Target, a DUF86 domain-containing protein from Phaeodactylibacter sp.: MRRKPQDKERLEHILEAANNIQEFTEGVSYEEYLQNKVLQYAIVKNFEIIGEAAHHLTKELKEKTKDKIEWRKITAFRHILVHDYWMIDFETVWNSKETKLDSLIEEVEKVIAGL

Starting binder, a nanobody: QVQLQESGGGLVQAGGSLRLSCAASERTDSLGAMGWFRQGPGKEREFAAAIHILVDITYYADSVKGRFTISRDNDKNTVYLQMNSLKPDDTAVYYCAAIRDEYPPGVNLPEKYDYWGQGTQVTVSS

Computed backbone of the complex, before any changes:
């Protein structure tokens, strides 16, 4: 069994999960997404991975990067998806992908590069 | 410690609109969620709408979805409930409520709310 991931490995997990969402939704319209439960759950799972990995980043890393990455919002979104899933609709999940994901990928890539 | 004060209730004809306001005694971004509940005569208090403050995600009961919109103004520490296409069944005392916890579970459940306003009456006549 391997040791628990370090910050760099956690960041790489975030990036992989974010890239998965981008790949899964490439060329997919919102209407197609609403009709595809498998895709809906695949996106949700990858957002949960992003939030879980972000939760385990060190306080030092989060404090150093907080001006560019809203770690608390990422963690809060995961809590909603895991603990209040019956309240969130898939439009909200799609909007998070549309408005947040590209910036997250860009900023995480920068953080990894500076390690 | 958080005080909530509702305003904007009143009498309106069916099909009309009202906007409720809820002013908080401290910054709303220090709260996990704010919401609106309503209680009609002889009924239990029921969920209408809520906003998860940190992520700006909104939630609506099925009975009001498409007609009511919750929003907030960070500068004024205020949450609003815009109520359009009002029906007699919307007649109730509307309560503003808030959850302190940064990760509020079950924003549709009144028992999860830490702070409550005194309520404002909305009466929709036919």
């Amino acid at each position: 069994m391997r040791r628990k991931p370090q910050d760099k490995e956690r960041l790489e997990h975030i990036l992989e999960a974010a890239n998965n969402i981008q790949e899964f939704t490439e060329g997919v319209s919102y209407e197609e997404y609403l009709q595809n439960k498998v895709l809906q759950y695949a996106i949700v799972k990858n957002f949960e991975i992003i939030g879980e990995a972000a939760h385990h980043l060190t306080k030092e890393l989060k404090e150093k990067t907080k001006d560019k990455i809203e770690w608390r919002k990422i963690t809060a979104f995961r809590h909603i998806l895991v603990h209040d899933y019956w309240m969130i609709d898939f439009e909200t999940v799609w909007n998070s992908k549309e408005t947040k994901l590209d910036s997250l990928i860009e900023e995480v890539e920068k953080v990894i590069a500076g390690l | 410690q958080v005080q909530l004060q509702e305003s904007g209730g009143g009498l309106v004809q069916a099909g009309g609109s009202l906007r409720l306001s809820c002013a908080a005694s401290e910054r709303t971004d220090s709260l996990g969620a704010m919401g609106w509940f309503r209680q009609g005569p002889g009924k239990e208090r029921e969920f209408a709408a809520a906003i998860h403050i940190l992520v700006d995600i909104t939630y609506y009961a099925d009975s009001v979805k498409g007609r009511f919109t919750i929003s907030r103004d960070n500068d004024k520490n205020t949450v609003y409930l815009q109520m359009n296409s009002l029906k007699p069944d919307d007649t109730a005392v509307y309560y503003c409520a808030a959850i302190r916890d940064e990760y509020p579970p079950g924003v549709n459940l009144p028992e999860k709310y830490d702070y409550w306003g005194q309520g404002t009456q909305v009466t929709v006549s036919s």

The target site comprises helical residues Arg72, Lys73, Thr75, Ala76, Phe77, His79, Ile80, His83, Asp84, Trp86, Met87 and Thr92, plus loop residues Ile88 and Asp89. Every other residue named below is the binder's, numbered sequentially rather than by an antibody scheme. All structures, and all gains, losses and ties, are computed rather than measured. Each trial mutates the parent sequence, meaning the best design so far, and is compared with it.

Trial 1. Leu54Pro with Tyr59Asp, both in CDR2: good idea or bad idea?

Result: Bad idea; predicted binding drops sharply. In the parent, Leu54 rests against the target's Arg72, Lys73 and Ala76, and Tyr59 against Met87. The variant cannot be placed reliably, but proline may distort the loop, and aspartate is a poor partner for methionine.

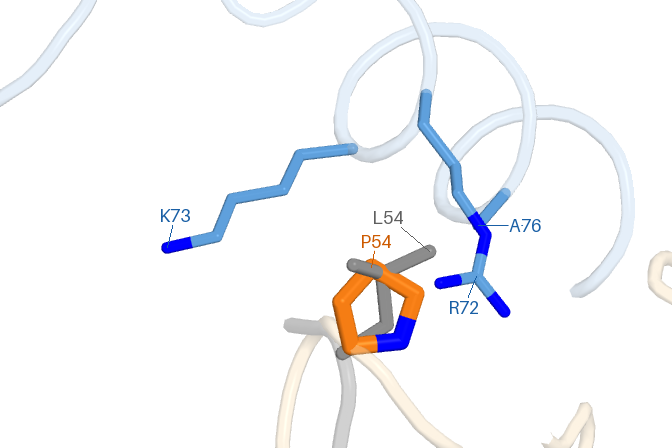
Leu54Pro beside Arg72, Lys73 and Ala76, with the old side chain gray, the new one orange and target residues blue. These views use one predicted model apiece and draw its polar contacts as dashes; only those that persist from model to model count as bonds in the text.

Trial 2. Before anyone orders Leu54Phe, Tyr59Asp and Tyr103Ser, do they hurt predicted binding?

Result: Yes, it suffers badly. Tyr103, in CDR3, normally covers the target's Thr75, Ala76 and His79. Serine probably leaves that patch exposed, though with no dependable arrangement and CDR2 also altered, the cause is uncertain.

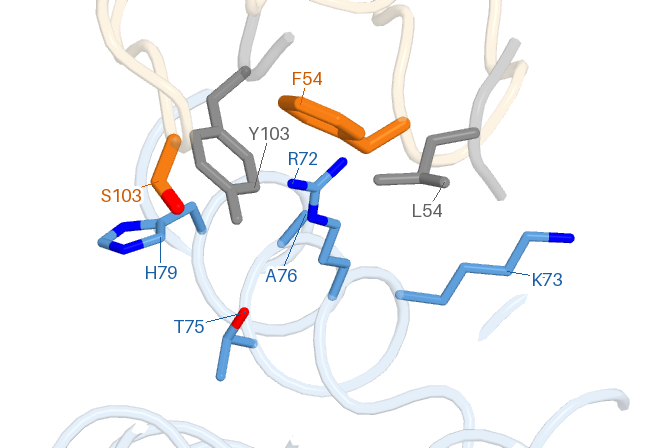
Tyr103Ser and Leu54Phe with target Arg72, Lys73, Thr75, Ala76 and His79.

Trial 3. Do Tyr103Phe, Pro105Met and Gly106Asp, all in CDR3, help or hurt?

Result: Neither; predicted binding holds about steady, and the parent stays. Phe103 covers the same patch and adds a backbone hydrogen bond to the target's His79. Pro105 only grazes Asp84, whereas Met105 reaches His83. Asp106 keeps glycine's backbone hydrogen bond to Asp84 and touches Trp86, but brings negative charge near Asp84. Gains and costs may cancel.

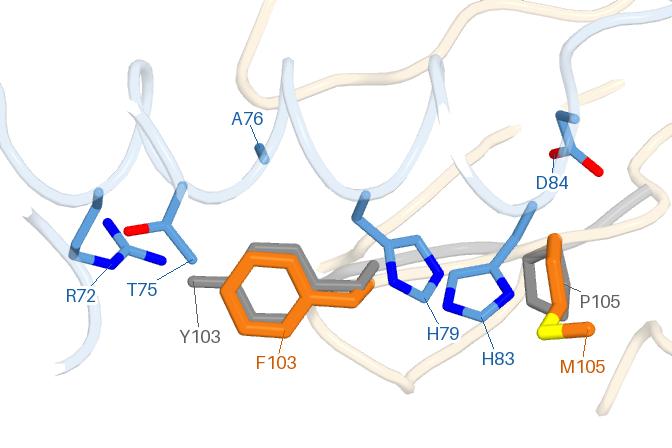
Tyr103Phe and Pro105Met near target Thr75, Ala76, His79, His83 and Asp84.

Trial 4. Do Tyr59Arg and Tyr103Asp improve the fit to the target?

Result: No, predicted binding is far worse. Charged groups replace the rings lying against the target's Met87 and its Thr75, Ala76 and His79 patch. Those surfaces plausibly prefer uncharged partners, although the variant's position is unresolved.

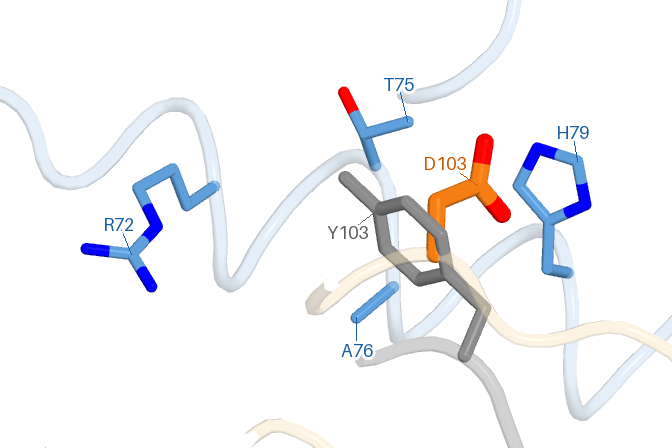
Tyr103Asp with target Arg72, Thr75, Ala76 and His79.

Trial 5. Leu54Phe, Glu102Ala and Tyr103Phe: good move or bad move?

Result: Bad move; predicted affinity falls steeply, and no trustworthy complex emerges. Alanine cannot maintain the salt bridge from CDR3's Glu102 to the target's Arg72, and Phe54 may crowd the same area. Phe103, tolerated in trial 3, is a less likely cause.

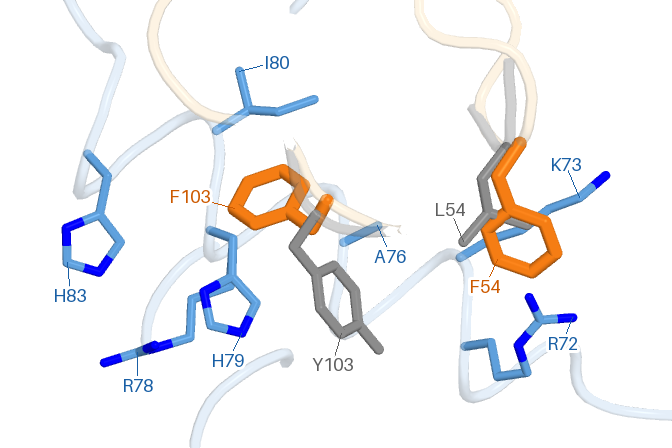
Tyr103Phe and Leu54Phe laid onto the parent's pose, near target Arg72, Lys73, Ala76 and His79.

Trial 6. Would ordering Leu54Asp, Glu102Tyr and Pro104Phe cost predicted affinity?

Result: Yes, a great deal. The binder gives up both leucine's nonpolar surface and glutamate's charge beside the target's Arg72, while a bulky ring replaces a CDR3 proline that hardly meets Asp84. The new contacts are too uncertain to interpret.

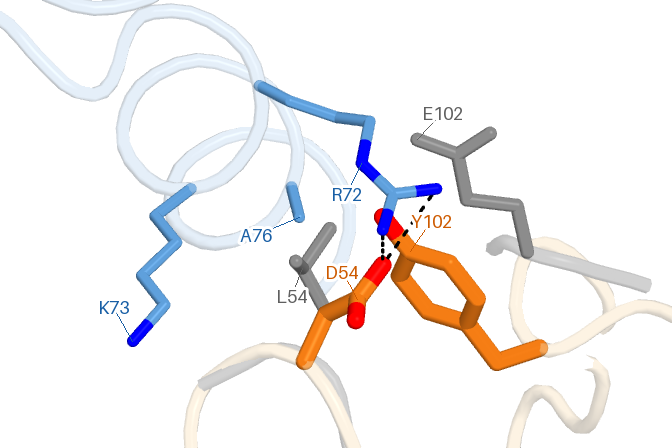
Leu54Asp and Glu102Tyr beside target Arg72, Lys73 and Ala76.

Trial 7. Do Leu31Ser in CDR1, and His52Tyr and Tyr59Thr in CDR2, help or hurt?

Result: They help greatly in the prediction, and this becomes the parent sequence. Tyr52 keeps histidine's contact with the target's Ile80 and also reaches Asp84, forming a hydrogen bond. Thr59 still touches Met87 and now hydrogen-bonds to its backbone. Position 31 makes no lasting contact either way.

Elsewhere, the binder's Val55 gains contact with Ala76 and Phe77, and its Asn108 hydrogen-bonds to Trp86. Adding polar bonds while preserving packing probably explains the gain, though no mutation is tested alone.

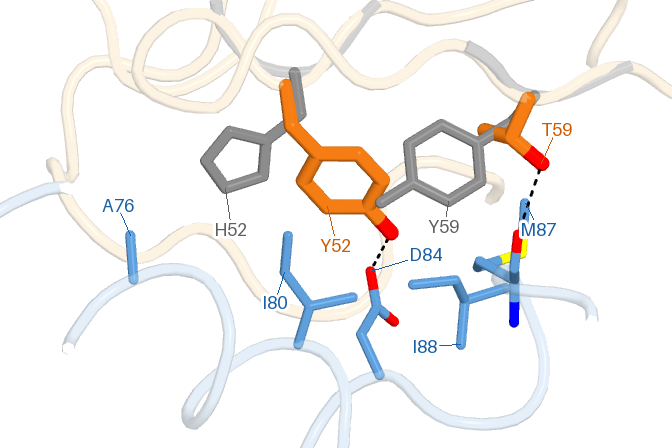
His52Tyr and Tyr59Thr with target Ile80, Asp84 and Met87.

Trial 8. Do Tyr52Arg, Pro104Asn and Gly106Arg make the surfaces more complementary?

Result: No, predicted binding worsens greatly. Arginine might seem suited to the target's acidic Asp84, but these mutations remove the ring against Ile80 and may reshape the CDR3 stretch whose backbone bonds to Asp84. No reliable placement is available to check this.

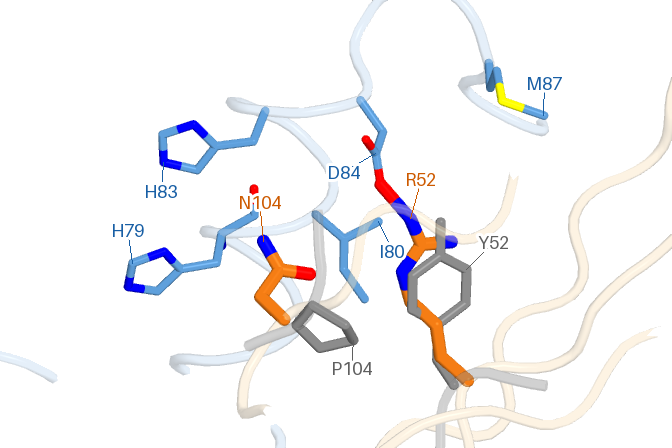
Tyr52Arg and Pro104Asn near target His79, Ile80, His83 and Asp84.

Trial 9. Tyr52Arg with Tyr103Arg: good idea or bad idea?

Result: Bad idea; predicted binding drops sharply. Arg52 forms a salt bridge with the target's Asp84 and still touches Ile80. Arg103 hydrogen-bonds to Thr75 and touches His79, but leaves Ala76. The binder also loses contacts from framework Phe47 to Met87 and from Val55 to Phe77, plus Thr59's hydrogen bond. The new polar bonds apparently cannot compensate.

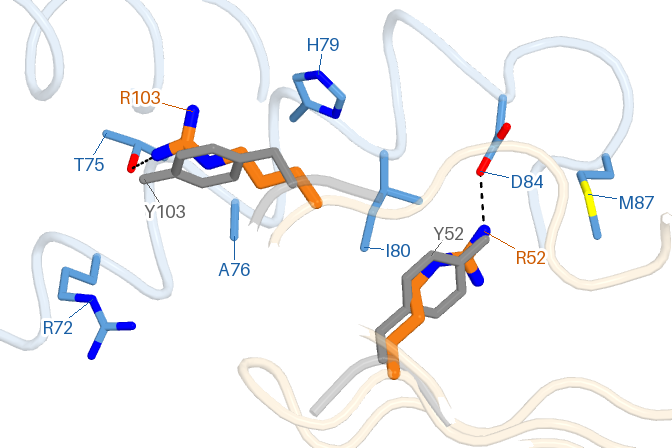
Tyr103Arg and Tyr52Arg with target Thr75, Ala76, His79, Ile80 and Asp84.

Trial 10. Before Gly106Asn and Asn108Pro go on an order sheet, do they hurt predicted binding?

Result: Yes, it suffers. Asn106 retains the backbone bond to the target's Asp84. Pro108, also in CDR3, still touches Met87 but loses the hydrogen bond to Trp86. The binder's Val55 slips off Ala76 and Phe77, and its Lys65 loses a salt bridge to Asp89, suggesting a wider shift.

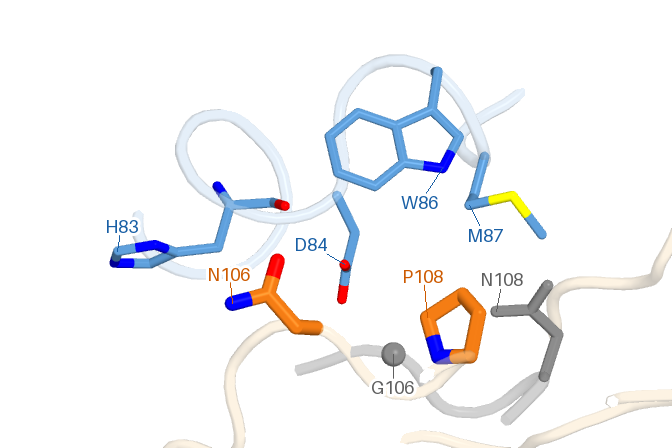
Gly106Asn and Asn108Pro near target Asp84, Trp86 and Met87.

Trial 11. Do Thr59Ile, Pro104Arg and Asn108Tyr help or hurt?

Result: They hurt predicted binding severely. Ile59 touches the target's Met87 and Ile88, and Tyr108 touches Trp86 and Met87, but both give up hydrogen bonds. Arg104 finds no stable partner. CDR3 gains contact with Ile80 and His83, while CDR2 loses packing against Ala76 and Asp84. The extra bulk may unseat CDR2.

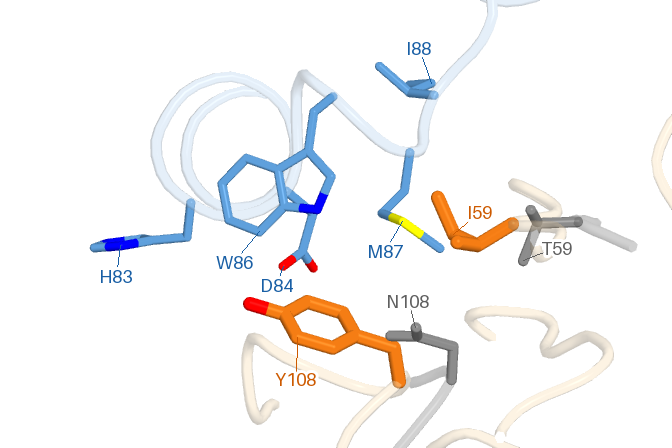
Asn108Tyr and Thr59Ile beside target Trp86, Met87 and Ile88.

Trial 12. Do Pro104Val and Pro105His improve the fit to the target?

Result: Yes, predicted binding improves, and both join the parent sequence. The prolines only skim the target, as does Val104. His105, however, lies against the target's His79, His83 and Asp84 and hydrogen-bonds to His79. Its compact polar ring is the likelier contributor, though the mutations are not separated. The gain comes despite Asn108 losing its bond to Trp86.

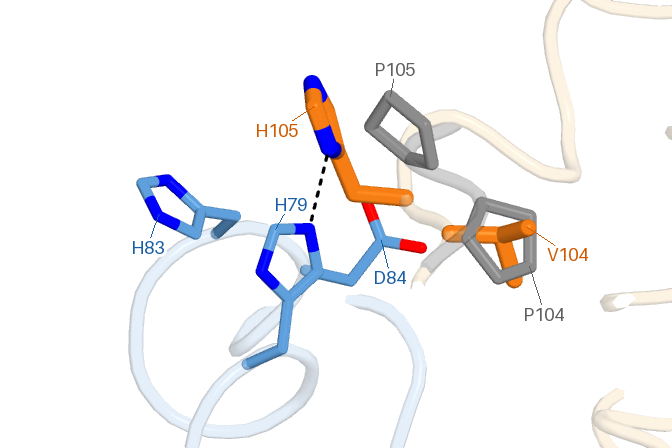
Pro105His and Pro104Val with target His79, His83 and Asp84.

Trial 13. Tyr52Ile, His105Tyr and Gly106Glu: good move or bad move?

Result: Bad move; predicted affinity falls steeply. Ile52 keeps the target's Ile80 but loses Asp84. Tyr105 touches His79 and His83, but loses Asp84 and the hydrogen bond to His79. The binder's Phe47 and Thr59 leave Met87. Glu106 keeps its backbone bond while placing like charge near Asp84; Asp106 does so too in the neutral trial 3, so the lost contacts may matter more.

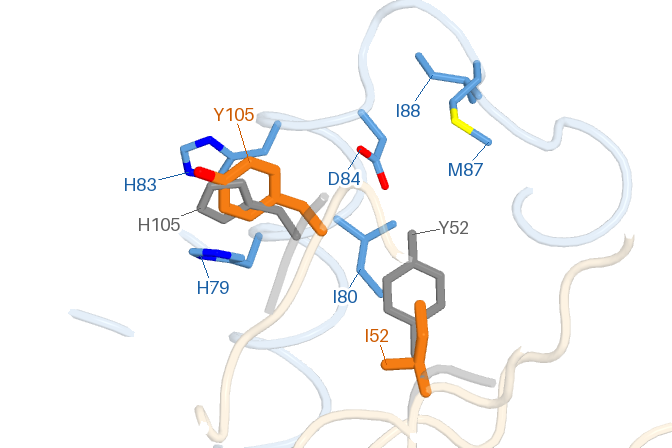
His105Tyr and Tyr52Ile near target His79, Ile80, His83 and Asp84.

Trial 14. Would ordering Leu54Tyr, Tyr103Phe and Gly106Asn cost predicted affinity?

Result: Yes, a great deal. Tyr54 hydrogen-bonds to the target's Arg72 but abandons Lys73 and Ala76. Phe103 and Asn106 preserve their predecessors' contacts, while the binder's Val107 leaves Met87. A ring may fit position 54 poorly, although Asn106 also features in trial 10's loss.

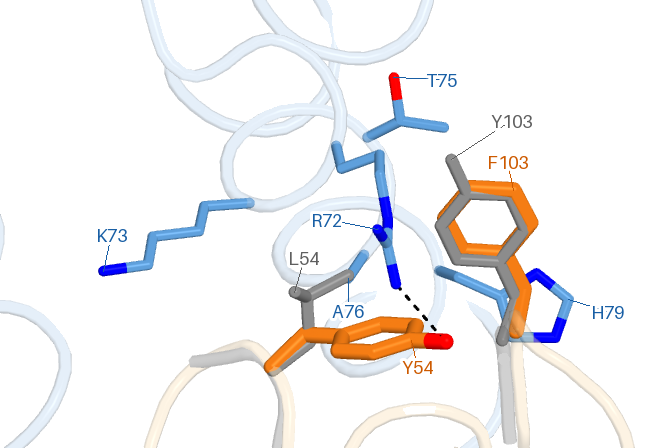
Tyr103Phe and Leu54Tyr with target Arg72, Lys73, Thr75, Ala76 and His79.

Trial 15. Do Tyr52Asn, Ile57Asn and Gly106Phe help or hurt?

Result: They hurt predicted binding severely, leaving the complex uncertain. Asparagine is probably too short to span the target's Ile80 and Asp84 as Tyr52 does, and too polar to replace CDR2's Ile57 against Phe77 and Thr92. Phe106 may also crowd CDR3.

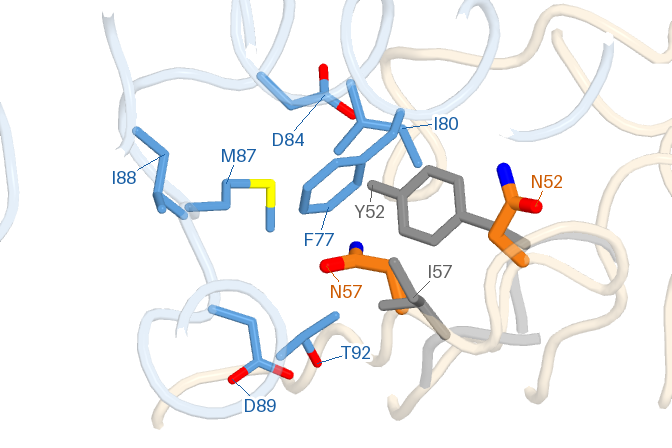
Tyr52Asn and Ile57Asn near target Phe77, Ile80, Asp84 and Thr92.

Trial 16. Do Leu54Asp, Thr59Leu and Glu102Asn make the surfaces more complementary?

Result: No, predicted binding is far worse. Asp54 trades leucine's packing for a salt bridge to the target's Arg72, while Asn102 reduces the existing bridge to a hydrogen bond. Leu59 touches Met87 but cannot bond to its backbone. Tyr103 gains a backbone bond to His79, but the binder's Phe47, Val55 and His105 each lose packing. Relocating the charge seems to sacrifice close fit.

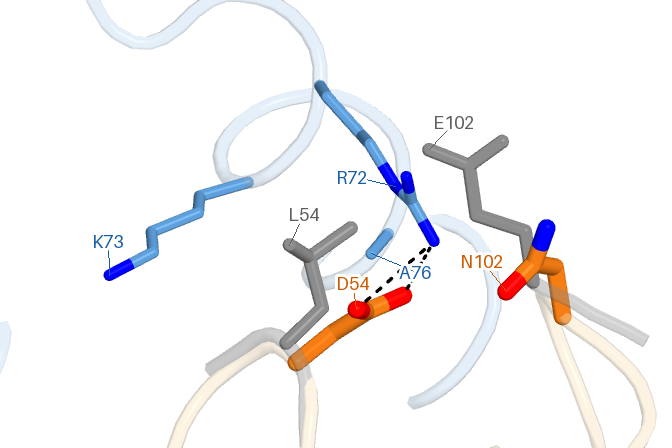
Leu54Asp and Glu102Asn beside target Arg72, Lys73 and Ala76.

Trial 17. Ser30Asp in CDR1, with Tyr103Leu and Glu111Ser in CDR3: good idea or bad idea?

Result: Good idea; predicted affinity rises, and all are kept. Ser30 has no lasting contact, but Asp30 forms a salt bridge with the target's Arg72 while Glu102 keeps its own. Leu103 covers Thr75, Ala76 and His79 as tyrosine does, so a ring appears unnecessary. Position 111 stays out of steady contact, and Leu54 loses Ala76. The added bridge is a plausible, though unisolated, cause.

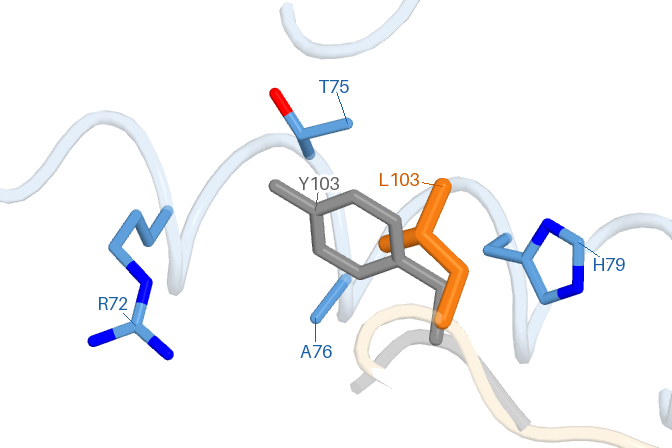
Tyr103Leu with target Arg72, Thr75, Ala76 and His79.

The best design combines trials 7, 12 and 17. It has a confidently modelled interface and is predicted to bind far better than the starting nanobody.

Final sequence: QVQLQESGGGLVQAGGSLRLSCAASERTDDSGAMGWFRQGPGKEREFAAAIYILVDITTYADSVKGRFTISRDNDKNTVYLQMNSLKPDDTAVYYCAAIRDELVHGVNLPSKYDYWGQGTQVTVSS

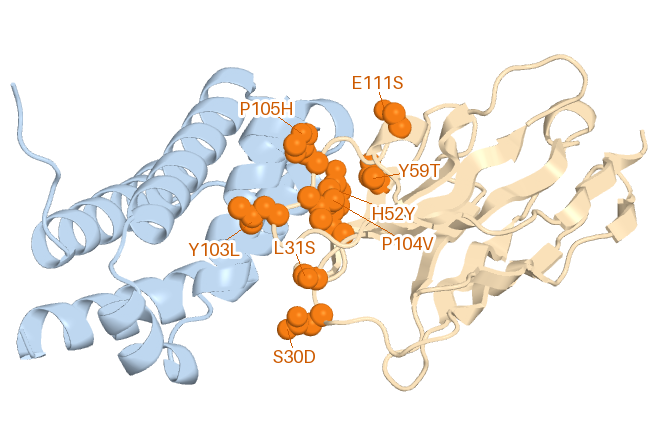
The final complex, with the target pale blue, the binder pale orange and side chains that differ from the start as orange spheres.

On this target, the predictions favor acidic binder residues at 30 and 102 facing Arg72, with nonpolar Leu54, Val55 and Ile57 covering the surface around Lys73, Ala76, Phe77 and Thr92. Position 103 suits leucine or an uncharged ring against Thr75, Ala76 and His79. They also favor side chains that both pack and hydrogen-bond: Tyr52 at Ile80 and Asp84, Thr59 at Met87, and His105 at His79. The binder's backbone at 106 and 107 bonds to Asp84, while its Phe47, Val107 and Asn108 surround Met87.

The predictions disfavor replacing Leu54, Tyr52 or Glu102, putting charge at 59 or 103, and exchanging Thr59 for a purely nonpolar residue. Because mutations always come in groups, these preferences are inferences. The broadest is to add polar bonds while keeping most of the existing packing, and to avoid gaining a salt bridge at that packing's expense.